Scientist: The starting design is a 91-residue minibinder against a MoaD/ThiS family protein from Nitrospira. How does it sit?

Target: MVTIELLGQLQTVDGERDVAVELTAPVSVRQVIQRQGIQLRHLLQLIREKKVLVTINKKIASDDSLVHDGDAIRLVGHDGFGGSGLGPTHS

Starting design: DNLFIIKFRHRLKKNLKLLPFKLEIEPDDNLSIEIDVDNGIVTITIRKKSKKPKKKAIRELQLIFDFFKRGGLAEIFDKAEKEFKKAIKAQ

Computed backbone of the complex, before any changes:
């Protein structure tokens, strides 16, 4: 199982900050995010805009880094206000 | 082992809305940074052992400073960076 923590202003569409993912083979951080569909899709653009810090197991990583079973991913946004660093407005 | 600790506390401005979180990054065994956001207060703790951190680890810490200096925590991270550089120069 891989865990994803969303830190700072980052959230899923539903306002959650923790995601658990089952992994059968190593894939990139970007692929893990893509597989979560609508819940995390907004993060892909923030990563392209360099607004997200990616860590795996307390080490700096990138969206191209491989993820293995048991890894802990932490994604951190740097904006403090209603800029693009916030997840979509949830209701 | 001599352990050198830099710790900063800073109250977030009222218009800065960050959800509580704790992030730990350990570029190597001799250098770590912890960021704790709780109750409107940001605490940055940098821990350095007397053994020299690898050059790669110092670069990774610099990337963390540079990342957060582009966002809503820039003020406290600018102060943390300056104190870290001063402390390294003194050792």
């Amino acid at each position: 199982m891989v865990t994803i923590e969303l830190l700072g202003q980052l959230q899923t569409v539903d306002g959650e900050r923790d995601v658990a993912v089952e992994l059968t083979a190593p894939v990139s951080v970007r692929q893990v995010i893509q597989r979560q569909g609508i819940q995390l899709r907004h993060l892909l653009q923030l990563i392209r805009e360099k607004k997200v810090l990616v860590t795996i197991n307390k080490k700096i990583a990138s969206d191209d880094s491989l993820v293995h079973d048991g890894d802990a991913i932490r994604l951190v946004g740097h904006d403090g206000f209603g800029g693009s660093g916030l997840g979509p407005t949830h209701s | 082992d001599n352990l050198f600790i830099i710790k900063f506390r800073h109250r977030l401005k009222k218009n800065l809305k960050l959800l509580p979180f704790k992030l730990e990054i350990e570029p190597d065994d001799n250098l770590s940074i912890e960021i704790d956001v709780d109750n409107g207060i940001v605490t940055i703790t940098i821990r350095k052992k007397s053994k020299k951190p690898k050059k790669k680890a110092i670069r990774e810490l610099q990337l963390i400073f540079d990342f957060f200096k582009r966002g809503g925590l820039a003020e406290i991270f600018d102060k943390a960076e300056k104190e870290f550089k001063k402390a390294i120069k003194a050792q």

Colleague: Every structure and binding effect here is computed, not measured. The binder's second strand lays F21, L23 and I25 across target L7, V76 and T55, and loop residue E26 pairs its backbone with target K58. From the first helix, F67 nestles among target K51, V52, L53, G77 and H78, while F68 meets target V76.

Scientist: What do the binder mutations F21L and E26D do?

Colleague: They are computed to be strongly unfavorable. L21 still reaches target L7, but D26 loses the backbone bonds to target K58 and K59 and the K58 salt bridge, and the binder shifts. Aspartate may be too short here.

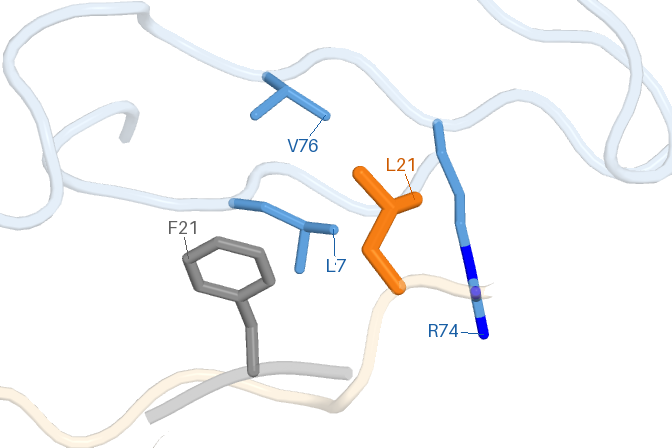
F21L near target L7, R74 and V76, with the old binder overlaid on the new pose (old side chain gray, new orange, target blue). These views use one predicted model apiece and draw its polar contacts as dashes; only those that persist from model to model count as bonds in the text.

Scientist: And L19A with L63M?

Colleague: That mutant comes out neutral, so neither is kept. Loop residue A19 retains target R17 but gives up Q11, suggesting that contact is dispensable. Helix position 63 only grazes target I60 either way.

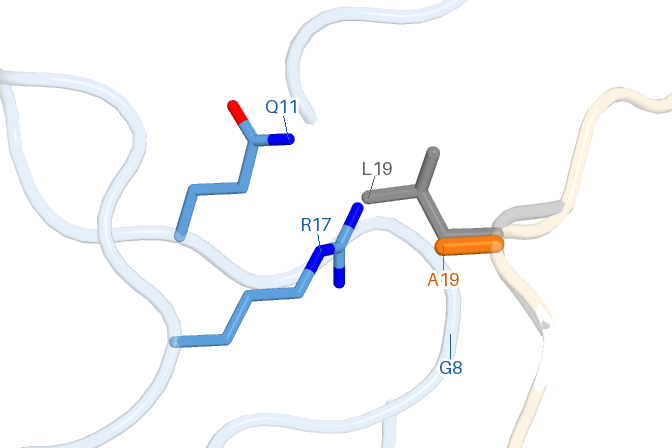
L19A with target G8, Q11 and R17.

Scientist: What about L18M and F21M?

Colleague: The pair is computed to be favorable and becomes the best design so far. M18 stays against target G8, M21 keeps target L7 while leaving G8, and binder F67 gains target V76. Flexible methionines may settle more easily, though neither is tested alone.

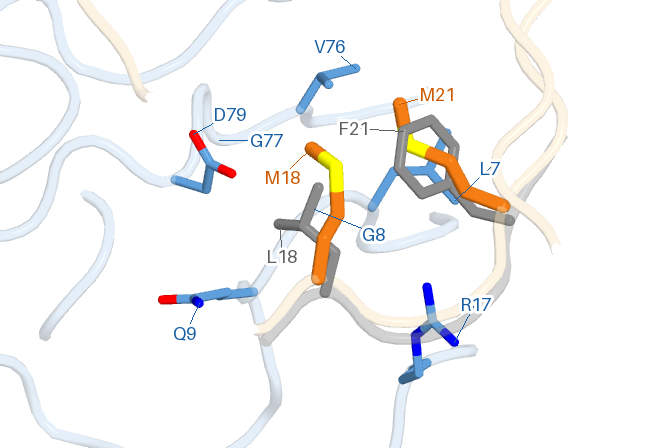
F21M and L18M near target L7, G8 and V76.

Scientist: Building on that, E26D and D28E?

Colleague: The computed effect is strongly unfavorable. Neither loop residue holds the target, the bonds from position 26 to target K58 and K59 vanish, and the binder moves. Both E26D mutants shift, which suggests that preserving charge isn't enough.

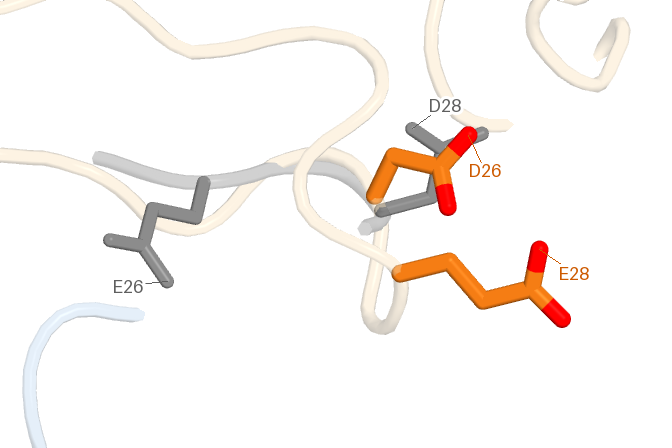
E26D and D28E, with the old binder overlaid on the new pose.

Scientist: E24D with F67L?

Colleague: Also computed to be strongly unfavorable. On the strand, D24 gains salt bridges to target K58 and R74, but L67 loses target K51, V52 and L53. Leucine probably cannot span the patch that the ring covers.

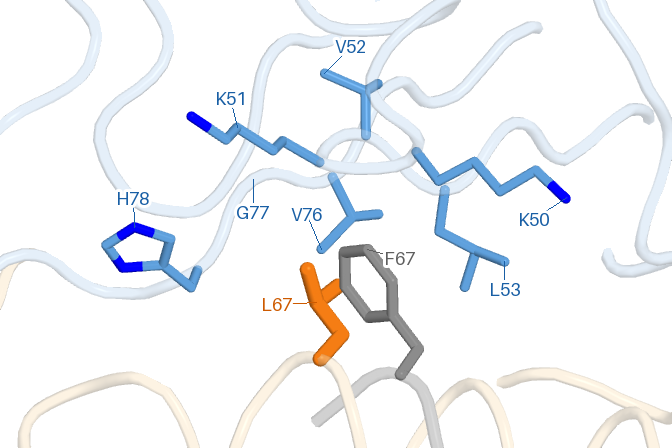
F67L with target K51, V52, L53 and H78.

Scientist: How about L23A, E60D, L63M and F67K?

Colleague: Together they are predicted to be very unfavorable. A23 hardly reaches target L7 and V76, and K67 retains only target L53 and H78. D60 and M63 both touch target I60, but that apparently cannot replace the lost hydrophobic packing.

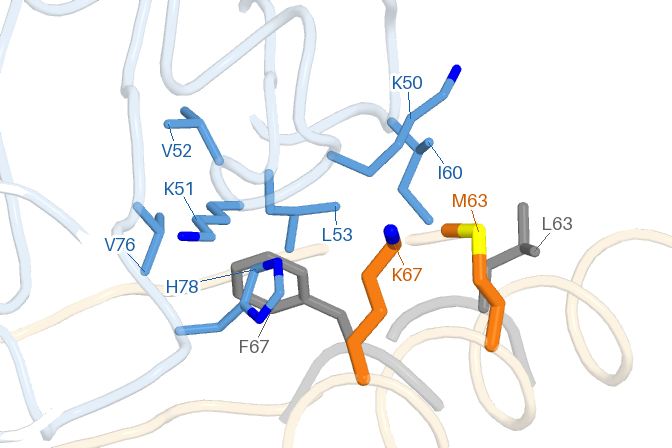
F67K and L63M near target L53, I60 and H78.

Scientist: P20A and I64K?

Colleague: This is computed to be strongly unfavorable, with no reliable placement of the binder. P20 normally offers a backbone bond to target R17, and I64 rests on target I60. Loosening the loop or putting charge against isoleucine could each be responsible.

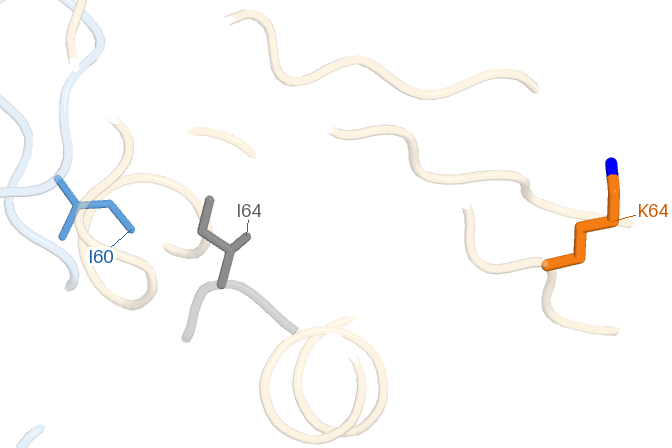
I64K near target I60, with the mutant overlaid on the earlier pose.

Scientist: Take M18A, L23N, E60R and G71V.

Colleague: The prediction is unfavorable. A18 leaves target G8, and polar N23 trades packing on target V76 for a hydrogen bond to R74. R60 still meets target I60. V71 only brushes the target, while binder F67 loses target G77 and H78. Reduced packing seems the likely cost.

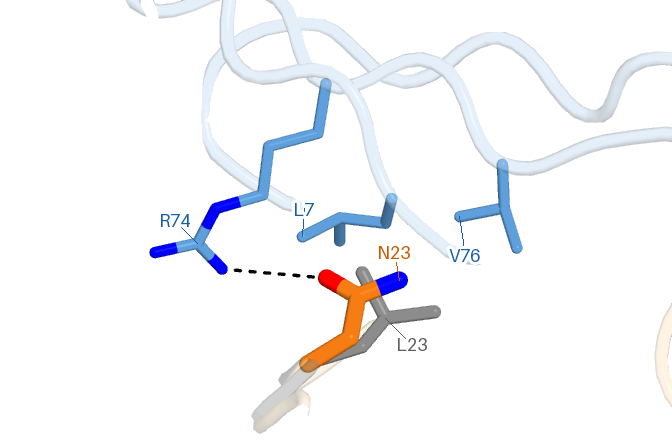
L23N with target L7, R74 and V76.

Scientist: And M21K, E26S, D28L and R70A?

Colleague: They are computed to be very unfavorable. K21 brings charge beside hydrophobic target L7. S26 keeps the backbone pairing with target K58 but loses the K59 bond, and L28 stays peripheral. A70 swaps a bond to target K50 for one to H78. No single cause stands out.

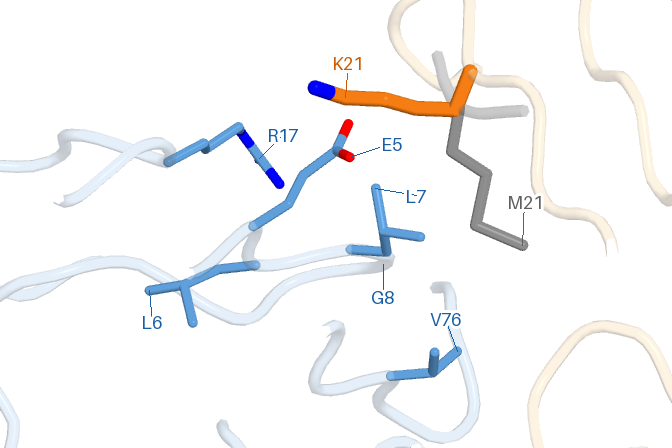
M21K near target L7, G8 and V76.

Scientist: What happens with M21T, F67M, F68L and G72Y?

Colleague: A large unfavorable change is computed. T21 keeps target L7, but M67 holds only target L53, L68 scarcely touches the surface, and Y72 loses glycine's backbone bond to target D79. Removing both rings probably leaves the helix poorly seated.

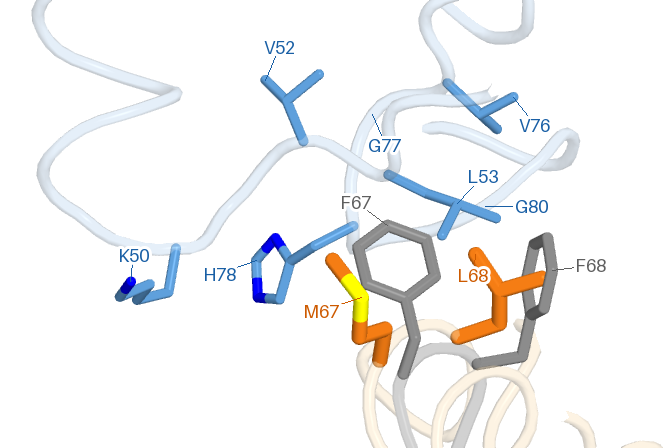
F67M and F68L near target L53, V76 and H78.

Scientist: P27W and F67Y?

Colleague: The computed outcome is essentially unchanged, so they aren't adopted. W27 just skims target I60. Y67 keeps most of the ring's packing and adds hydrogen bonds to the target backbone, perhaps only repaying the cost of taking its hydroxyl out of water.

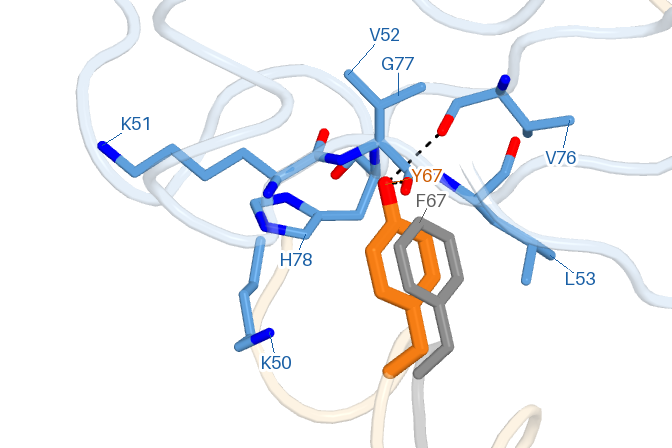
F67Y with target K51, L53, V76 and H78.

Scientist: I64L with F68Q?

Colleague: That combination is computed to be strongly unfavorable. L64 slips back from target I60, and Q68 gives up packing on target V76 and H78. Shape at 64 or a hydrophobic ring at 68 could explain it.

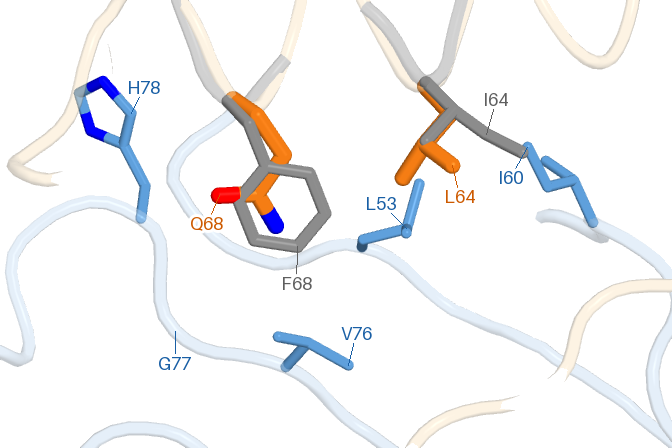
F68Q and I64L near target I60, V76 and H78.

Scientist: Consider L16I, E24K, F67Y and F68I.

Colleague: The mutant is predicted to be very unfavorable. I16 stays marginal, K24 puts positive charge near target K58, and I68 loses contact. Y67 again bonds to the target backbone and was tolerated earlier, so suspicion falls on 24 and 68.

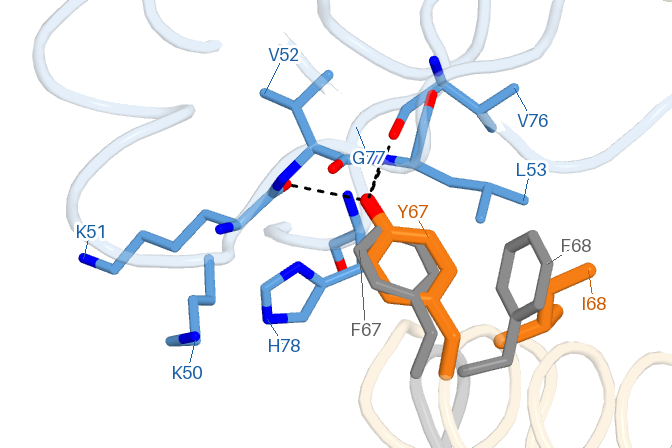
F67Y and F68I near target L53, V76 and H78.

Scientist: L3I, M18L, I25V and E60D?

Colleague: These are computed to be neutral and aren't carried forward. Position 3 is off the interface, L18 moves from target G8 to D79, V25 moves from target T55 to I60, and D60 stays on target I60. These positions seem to accept conservative swaps.

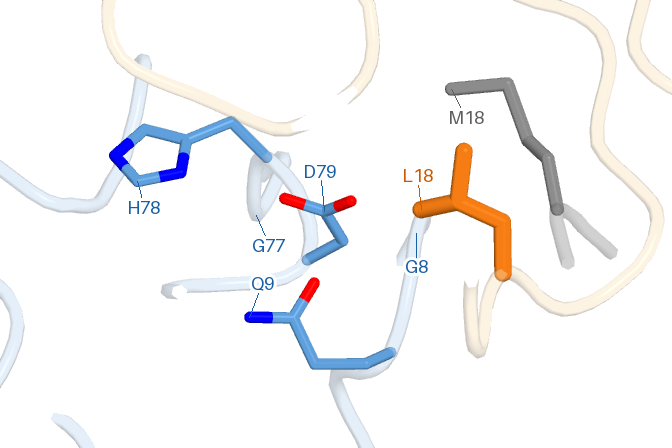
M18L near target G8 and D79.

Scientist: What of L16A, P20I, L23K and F67L?

Colleague: Strongly unfavorable in the prediction, with no dependable pose to read contacts from. Besides altering the loop, they remove the leucine over target L7 and V76 and the ring against target L53, plausibly weakening strand and helix contacts at once.

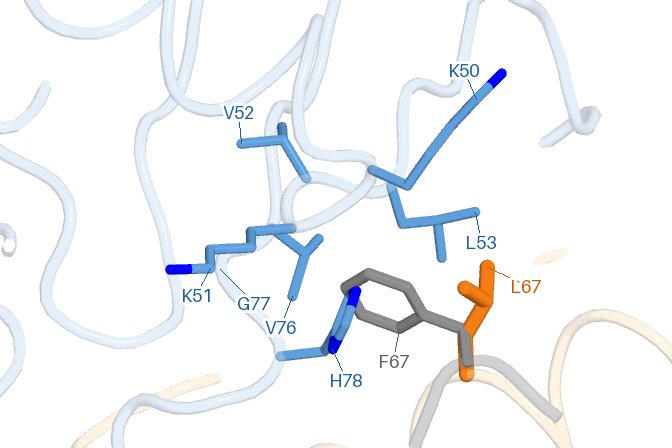
F67L with target V52, L53 and V76.

Scientist: K22E and F68M?

Colleague: They are computed to be unfavorable. Strand position 22 only grazes target L7 and R74 with either charge, whereas M68 loses target V76 and H78. The missing ring is the likelier cause.

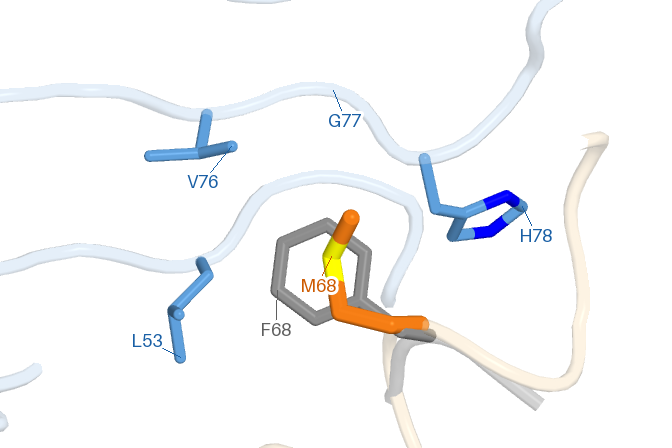
F68M near target V76 and H78.

Scientist: And M18L, E60D, L63Y and K79E?

Colleague: This set is computed to be favorable and is now the best design so far. L18 and D60 keep target G8 and I60, and E79, on the second helix, is off the interface. Y63 reaches target L53 and I60 where leucine had no steady contact, while binder I25 gains target I60 and F68 gains target L53. The tyrosine probably extends the hydrophobic interface, though it isn't tested alone.

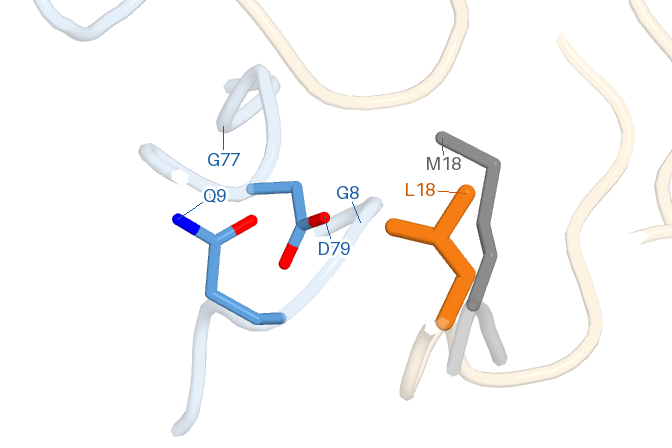
M18L near target G8 and D79.

Scientist: From there, K13L, P27S, D60N and F68E?

Colleague: The result is computed to be strongly unfavorable. L13 and S27 make no steady contact, and N60 keeps target I60. E68 loses packing on target L53 and V76, an unwelcoming place for a carboxylate. Binder E26 also loses its salt bridge to target K58 and its bond to K59.

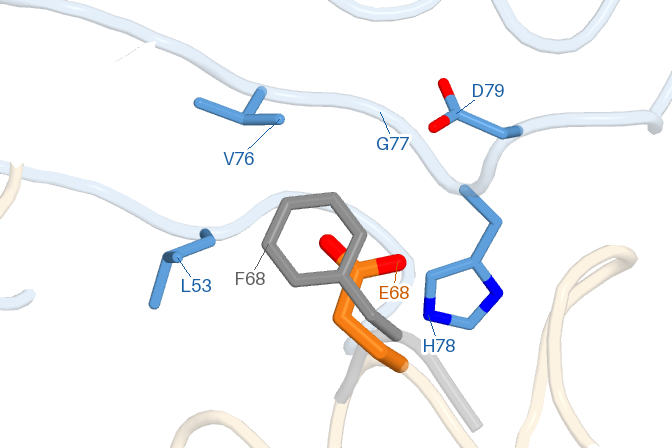
F68E near target L53 and V76.

Scientist: L23M, D28E, Y63L and G71Y?

Colleague: The computed effect is unfavorable. M23 adds target T55, and E28 stays peripheral. Y71 bonds to the backbone of target Q9 and G77, but seems to displace binder F67 from target G77 and H78. L63 loses target L53 and I60, consistent with tyrosine helping there.

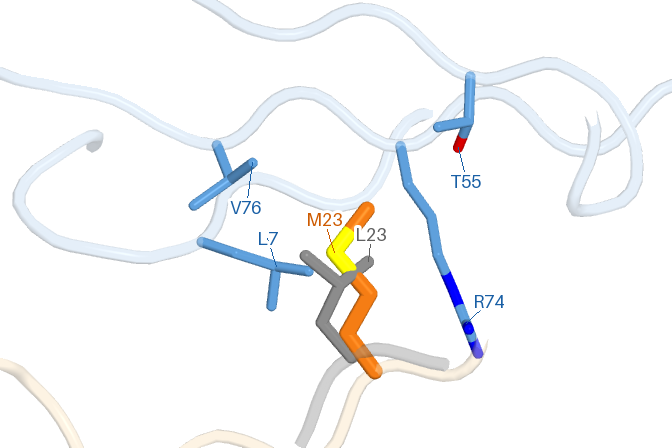
L23M with target L7, T55 and V76.

Scientist: Which design is best overall?

Colleague: The one carrying F21M, E60D, L63Y and K79E, with position 18 back to leucine. It is predicted to bind better than the start, with a confidently modelled interface.

Final design: DNLFIIKFRHRLKKNLKLLPMKLEIEPDDNLSIEIDVDNGIVTITIRKKSKKPKKKAIRDLQYIFDFFKRGGLAEIFDEAEKEFKKAIKAQ

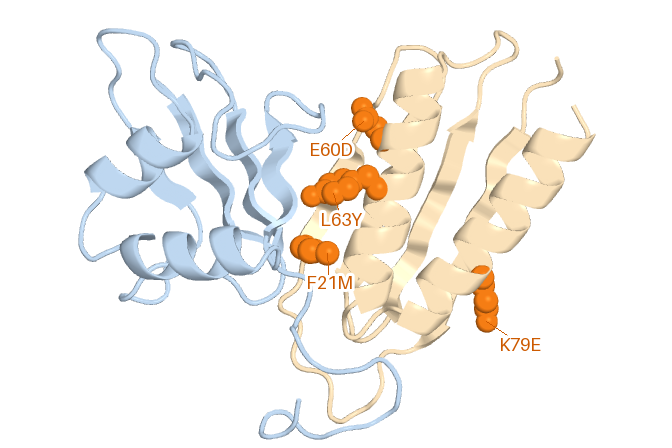
The final complex, with the target pale blue, the binder pale orange and side chains that differ from the start as orange spheres.

Scientist: So what does this target want from a binder?

Colleague: The predictions favor hydrophobic cover over target L7, L53, I60 and V76. On the binder's strand, that means methionine at 21 and leucine at 23, with glutamate at 26 holding target K58 and K59. On the helix, they favor tyrosine at 63, isoleucine at 64, phenylalanine or tyrosine at 67 and phenylalanine at 68. Binder positions 18, 19, 25 and 60 look more forgiving.

Although most evidence comes from combined mutations, the predictions argue against shortening E26, replacing P20, removing either ring at 67 or 68, putting charge into the hydrophobic contacts, or placing lysine beside target K58. Extra hydrogen bonds and salt bridges do not appear to make up for lost packing.